# Mutating a minibinder against a Rhizobium phage tail assembly protein

Target, a Rhizobium phage tail assembly protein: MDPVKLSKSYTENGITFDSVELREPTYKEIFRSGLGRPNDWQPTQHGPMLVRYPEVVDAYLERICVNPGYEHIGCLNAVDSLKLEEAVVGFFRELPSPKTSQTD

Starting binder: SKIEKAVIRVTLWIYDGRLYASIEIFDLETGESEQTPVEGKTMDDLVEEVLREVLKKVSSKYRKIIEEELRELGNGEAFILEVN

This is the structural model for those sequences.
């Protein structure tokens, strides 16, 4: 996984960084810990719309930040925080589901 | 009145033969965001709709950057842009 490149360099807790390396979430984290998906496609009158769940995103970040660790990312500005959110959601990337037709 | 400090996230997707975008403008003063969906039959139409909605709230100096970012997105992807 390529590190998430940030818009600037940060120094926090003695560490200077301009990227955040994330690992993929595991089966245990998704199902056993019960975090689930950090995103969902919700139907709207304008088609499906992506909804992101920031609390779930943060729970994943606490577990999957490799370099630097989660304790260093609290200082990120808004744009870089949203970049991390996109990276987390990206591990669960899927396109909007077509309408499921089942004849039962 | 234009928002002076914001973060914009635009997500692109294709569904049922149409192009869609979701426009989120995160107001840095309040920490709140609003999500506005738009659609287009072509990428050119979608770009026009995205720009129309964003430029209601944000300086026109970001027009070119927004168009370039949107045209580079794949299906299901988003770009994030800081406004200041």
């Amino acid at each position: 996984m390529d590190p998430v490149k940030l818009s600037k360099s940060y120094t926090e807790n003695g560490i200077t960084f301009d990227s955040v390396e994330l690992r993929e979430p595991t089966y245990k984290e998704i199902f056993r810990s019960g975090l689930g998906r950090p995103n969902d496609w919700q139907p709207t009158q304008h088609g499906p719309m992506l909804v992101r769940y920031p609390e779930v995103v943060d729970a994943y970040l606490e577990r999957i930040c490799v370099n630097p660790g989660y304790e260093h990312i609290g200082c990120l500005n808004a744009v870089d925080s949203l970049k991390l959110e996109e990276a987390v959601v990206g591990f669960f990337r899927e396109l909007p589901s077509p309408k499921t037709s089942q004849t039962d | 009145s234009k928002i002076e400090k914001a973060v914009i996230r635009v997500t692109l997707w294709i569904y049922d033969g149409r192009l869609y975008a979701s426009i989120e403008i995160f107001d840095l003063e309040t920490g709140e965001s609003e999500q506005t969906p738009v659609e287009g039959k072509t990428m050119d139409d979608l770009v026009e709709e995205v720009l129309r909605e964003v430029l209601k709230k944000v300086s026109s100096k970001y027009r070119k950057i927004i168009e370039e970012e949107l045209r580079e997105l794949g299906n299901g992807e988003a770009f994030i842009l800081e406004v200041n």

All structures and binding changes described here were computed, not measured.

## Glu24→Leu/Gly76→Ser

Binder Glu24, on strand 2, formed a salt bridge with target Arg52, while Gly76, on strand 4, grazed target Leu95. Placed in the starting binder, Glu24→Leu/Gly76→Ser shifted predicted binding sharply for the worse. No reliable pose emerged. Losing the salt bridge was a plausible cause, though the serine may have contributed.

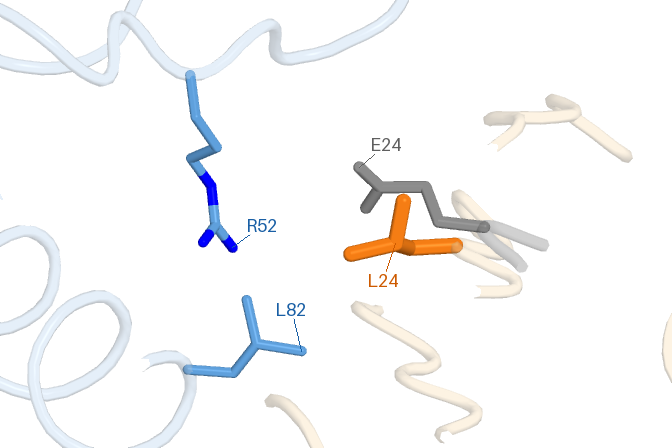
Glu24→Leu beside target Arg52 and Leu82, with the old side chain gray, the new one orange and target residues blue. Only one of the repeated predictions is pictured each time, with dashes for its possible hydrogen bonds; the text goes by what most predictions agree on, which may be fewer bonds.

## Gln35→Asp

On strand 3, binder Gln35 packed against target Met49 and hydrogen-bonded to the target's Leu50 backbone. In silico, the Gln35→Asp variant's affinity was on par with the starting binder's. The shorter aspartate only brushed Met49 and lost the hydrogen bond, suggesting that this bond was dispensable. The mutation was not kept.

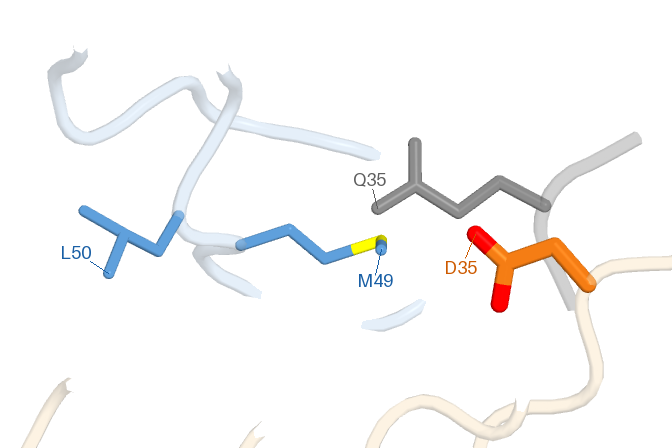
Gln35→Asp with target Met49 and Leu50.

## Arg9→Leu

Binder Arg9, on strand 1, formed salt bridges with target Glu85 and Glu86 and lay against target Arg52 despite their like charges. Predicted affinity for the Arg9→Leu variant fell steeply. Leucine made only glancing contact with target Leu82, and the binder shifted, probably because nothing now paired with the acidic face of the target's helix.

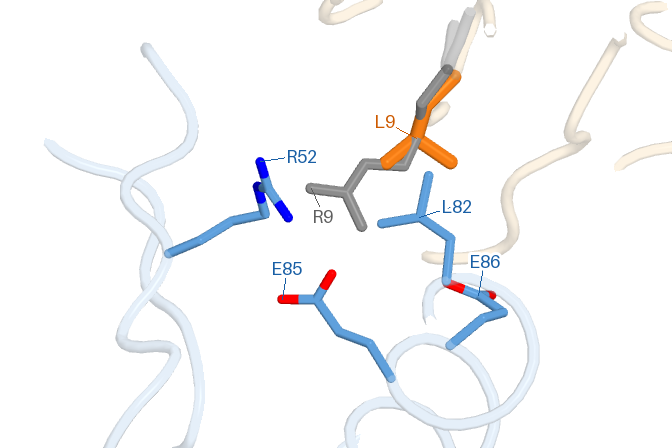
Arg9→Leu with target Arg52, Leu82, Glu85 and Glu86.

## Ala78→Ile

Binder Ala78, on strand 4, sat just within reach of target Arg52 and Glu86. Following Ala78→Ile, the modelled complex showed impaired binding. Isoleucine packed against Glu86, while binder Arg9 lost its salt bridge to that residue. The added bulk appeared to crowd out a more valuable interaction.

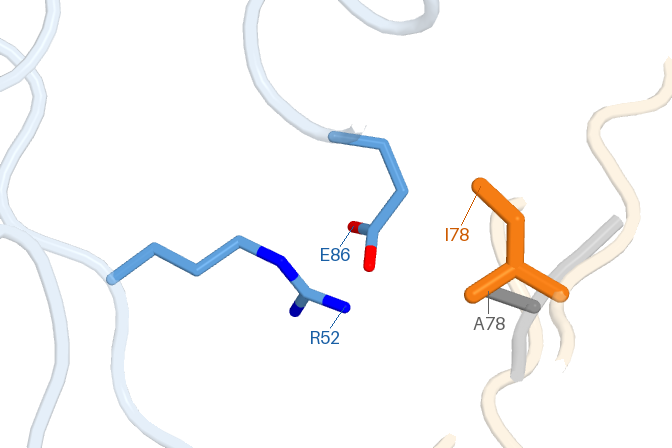
Ala78→Ile with target Arg52 and Glu86.

## Ser22→Thr

Binder Ser22, on strand 2, lightly touched target Met49. The Ser22→Thr variant showed poorer predicted binding. Threonine skimmed target Pro48, Met49 and Leu50, while binder Trp13, Tyr15 and Gln35 lost contacts nearby. Its extra methyl group may have disturbed the fit against this target strand.

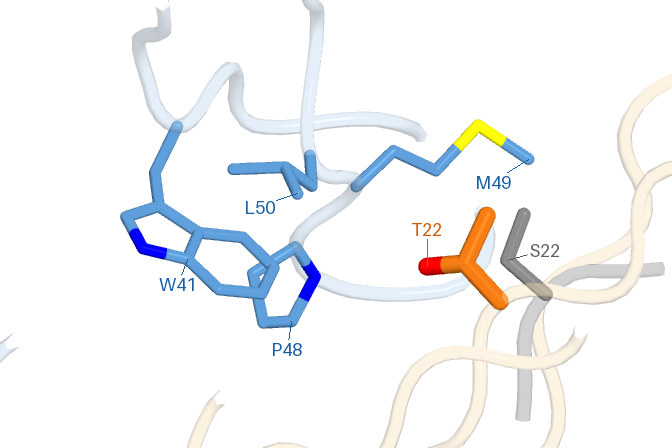
Ser22→Thr with target Trp41, Pro48, Met49 and Leu50.

## Gln35→Glu

Binder Gln35 still contacted target Met49 and the Leu50 backbone. Judged against the starting binder, Gln35→Glu conferred improved predicted binding, and this variant became the working design. Unlike aspartate, glutamate was long enough to stay against Met49. However, the hydrogen bond and some packing elsewhere disappeared, so the contacts did not explain the gain.

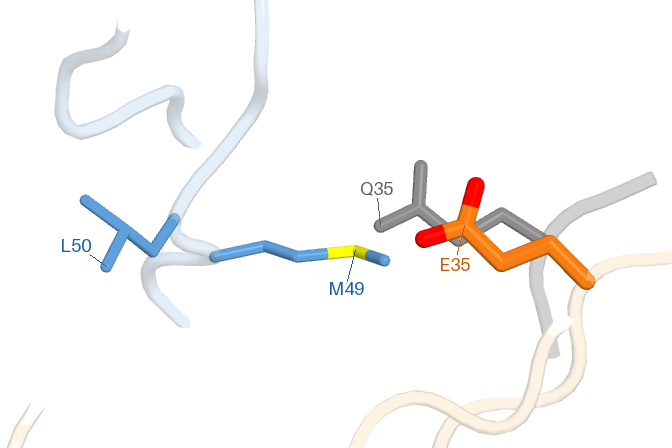
Gln35→Glu with target Met49 and Leu50.

## Arg9→Ala

Binder Arg9 remained paired with target Glu85 and Glu86. Introducing Arg9→Ala into the working design shifted computed binding heavily in the unfavorable direction. The binder could no longer be placed with confidence. Together with the leucine result, this suggested that the site needed arginine's reach and positive charge.

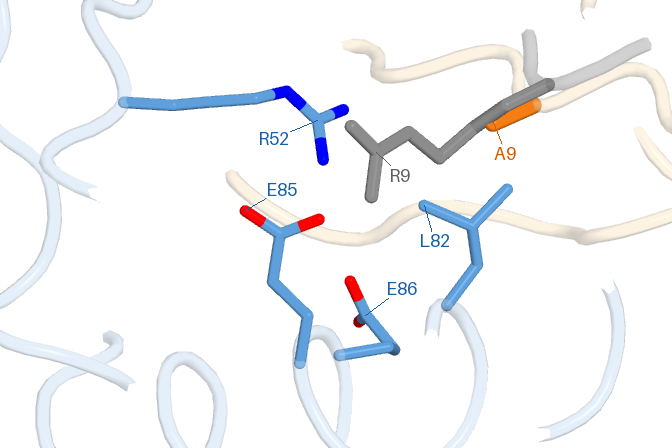
Arg9→Ala with target Arg52, Leu82, Glu85 and Glu86.

## Trp13→Met

Binder Trp13, on strand 1, rested against target Trp41 and Met49 and hydrogen-bonded to the target's Pro48 backbone. In silico, the Trp13→Met variant's affinity improved over the working design, and the mutation was kept. Methionine packed against target Trp41 and Leu50, while binder Thr11 reached Leu50 and Tyr20 reached Pro48. A slimmer, flexible side chain probably let its neighbors settle closer.

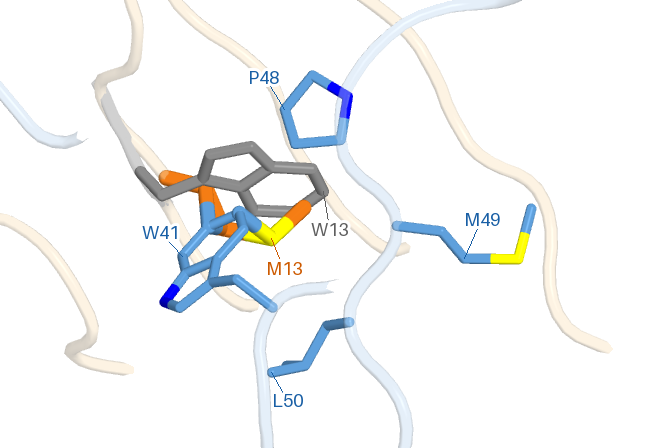
Trp13→Met with target Trp41, Pro48, Met49 and Leu50.

## Arg9→Glu/Glu24→Trp

Binder Arg9 paired with target Glu85 and Glu86, and binder Glu24 with target Arg52. Predicted affinity for the Arg9→Glu/Glu24→Trp variant dropped a long way. Glu9 took over the salt bridge to Arg52 but sat near both target glutamates, where repulsion was likely. Trp24 packed against target Arg52 and Leu82, and binder Thr11 lost its hydrogen bond to Arg52. Either mutation could have contributed.

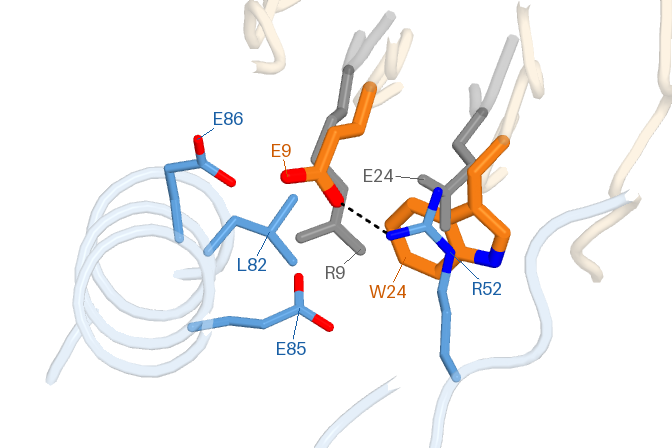
Arg9→Glu/Glu24→Trp with target Arg52, Leu82, Glu85 and Glu86.

## Arg9→Tyr/Asn75→Thr

Binder Arg9 bridged the two target glutamates, while Asn75, in a loop, grazed target Arg93. Following Arg9→Tyr/Asn75→Thr, the complex showed severely impaired binding in the prediction. Tyrosine packed against target Arg52, Leu82 and Glu85 and hydrogen-bonded to Glu86, while Thr75 stayed peripheral. Neutral contacts seemed a poor substitute for salt bridges, although the two mutations were not separated.

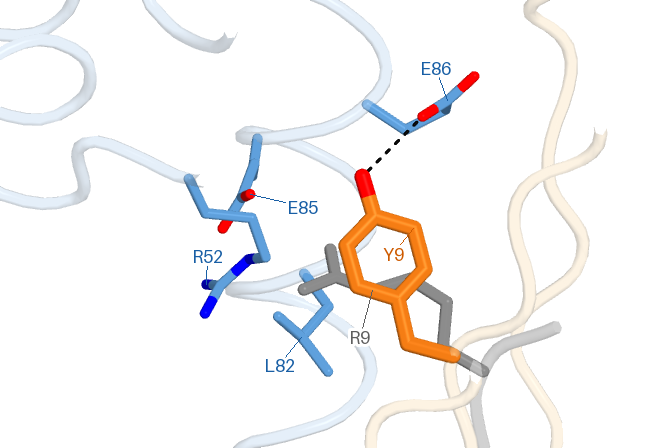
Arg9→Tyr with target Arg52, Leu82, Glu85 and Glu86.

## Tyr20→Leu

Binder Tyr20, on strand 2, lay against target Pro48. The Tyr20→Leu variant showed weaker predicted binding. Leucine kept that contact, so the contacts offered no clear explanation. Aromatic rings often stack well on proline, which leucine may not have matched.

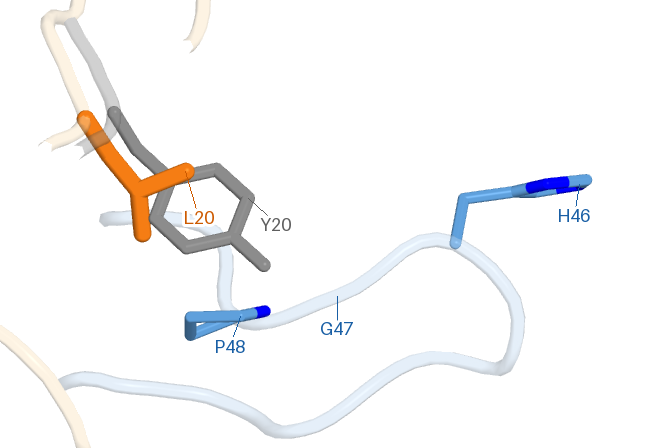
Tyr20→Leu with target His46, Gly47 and Pro48.

## Gly76→Glu

By now, the backbone of binder Gly76 hydrogen-bonded to target Arg93. Judged against the working design, Gly76→Glu conferred stronger computed binding and was carried forward. Glutamate preserved the bond and packed against target Trp41 and Arg93. The pose shifted, and binder Thr11 also met Trp41. The added packing apparently outweighed any repulsion from nearby target Glu94.

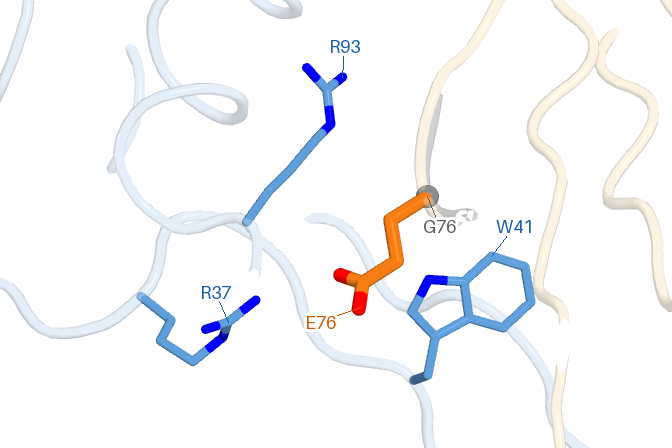
Gly76→Glu with target Arg37, Trp41 and Arg93.

## Val7→Met/Glu82→Tyr

Binder Val7, on strand 1, and Glu82, on strand 4, both leaned on target Val79. Placed in the working design, Val7→Met/Glu82→Tyr moved predicted binding far in the unfavorable direction. Methionine spread across target Ala78, Val79 and Leu82, while tyrosine scarcely reached Val79. Larger side chains may have fitted this helix poorly, but the contacts did not account for so great a loss.

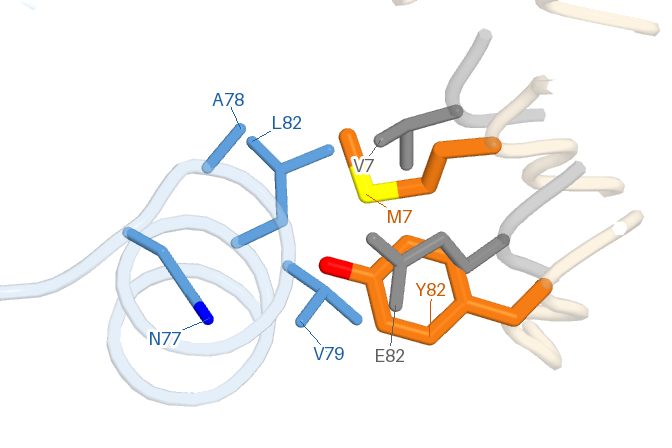
Val7→Met/Glu82→Tyr with target Asn77, Ala78, Val79 and Leu82.

## Ile3→Val/Thr11→Ser

Binder Ile3, in a loop, made no lasting target contact. Thr11, on strand 1, packed against target Trp41 and Leu50 and hydrogen-bonded to Arg52. In silico, the Ile3→Val/Thr11→Ser variant's affinity declined sharply relative to the working design. Val3 stayed off the target, and serine kept the hydrogen bond but lost the packing. Threonine's methyl group probably mattered, though an indirect effect of Val3 could not be excluded.

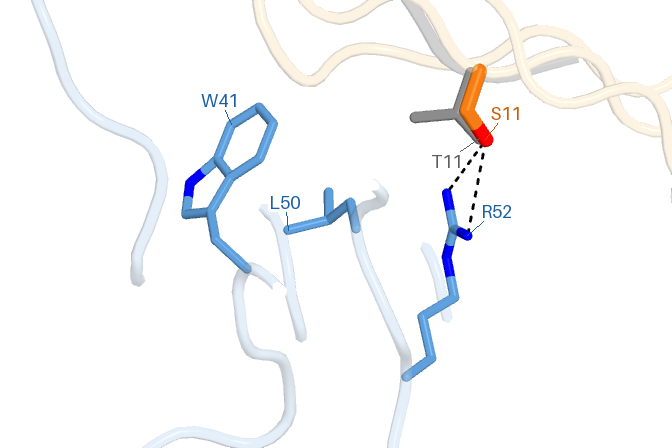
Thr11→Ser with target Trp41, Leu50 and Arg52.

## Met13→Lys/Glu35→Gln

Binder Met13 rested on target Trp41, while Glu35 no longer held a steady target contact. Predicted affinity for the Met13→Lys/Glu35→Gln variant went up, making it the working design. Lysine packed against target Trp41 and Pro48, and the restored glutamine regained its hydrogen bond to the target's Leu50 backbone. Lysine's long, flexible chain may have suited this site as methionine's had, but neither mutation could be credited alone.

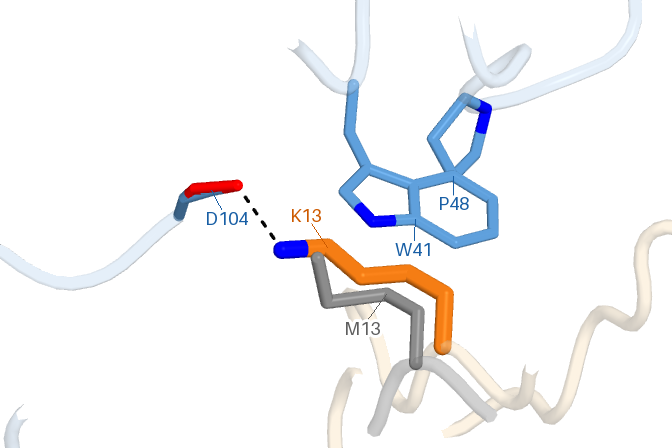
Met13→Lys with target Trp41, Pro48 and Asp104.

## Lys13→Ile/Tyr15→Leu

On strand 1, binder Lys13 contacted target Trp41 and Pro48, and Tyr15 also lay against Pro48. Following Lys13→Ile/Tyr15→Leu, the modelled complex showed greatly impaired binding. Ile13 packed against target Pro48 and Leu50, while Leu15 moved to Trp41. Binder Thr11 lost Trp41, and Glu76 lost its backbone bond to target Arg93. The branched replacements may together have unsettled the packing around Trp41.

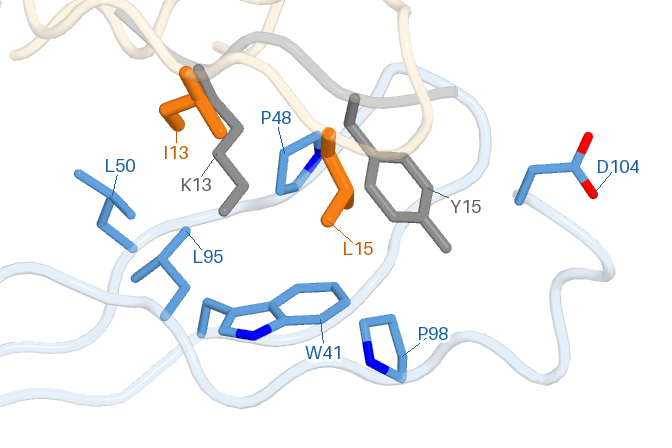
Lys13→Ile/Tyr15→Leu with target Trp41, Pro48, Leu50, Leu95, Pro98 and Asp104.

## The resulting binder

The best design overall came from Met13→Lys/Glu35→Gln: SKIEKAVIRVTLKIYDGRLYASIEIFDLETGESEQTPVEGKTMDDLVEEVLREVLKKVSSKYRKIIEEELRELGNEEAFILEVN

Because position 35 had returned to glutamine, it differed from the start only by Trp13→Lys/Gly76→Glu. Its predicted binding was far better than the starting binder's, and its interface was modelled with confidence.

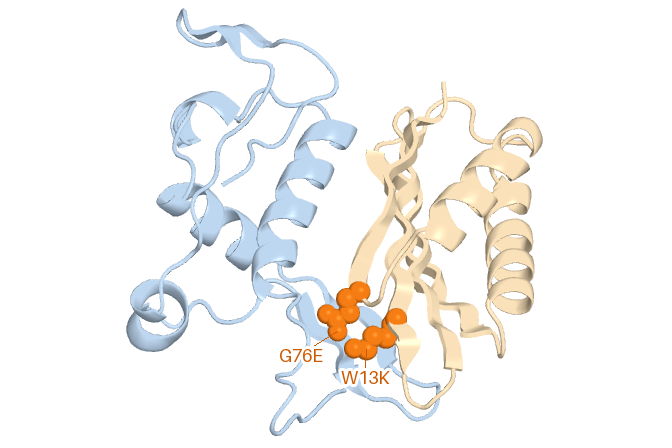
The whole final complex, with the target pale blue, the binder pale orange and side chains that differ from the start as orange spheres.

## What this target wants from a binder

The predictions favored a charged core, with binder Arg9 pairing with target Glu85 and Glu86. Every design that replaced this arginine fared far worse. Binder Glu24 and Thr11 engaged target Arg52, and the threonine also packed against target Trp41 and Leu50. Both looked worth keeping, although each was changed only alongside another mutation.

Around target Trp41, the models preferred a long, flexible, unbranched side chain at binder position 13 and glutamate over glycine at 76. Against target Pro48, they favored tyrosine at binder position 20 and, less certainly, at 15. Binder position 35 was tolerant, with the preference between glutamate and glutamine possibly depending on its surroundings. Binder Val7, Phe26, Ile80 and Glu82 covered the target helix bearing Val79, Leu82 and Lys83.

The predictions argued against extra bulk at binder Ser22 and Ala78, against enlarging Val7 and Glu82 together, and against trading the central salt bridges for neutral packing.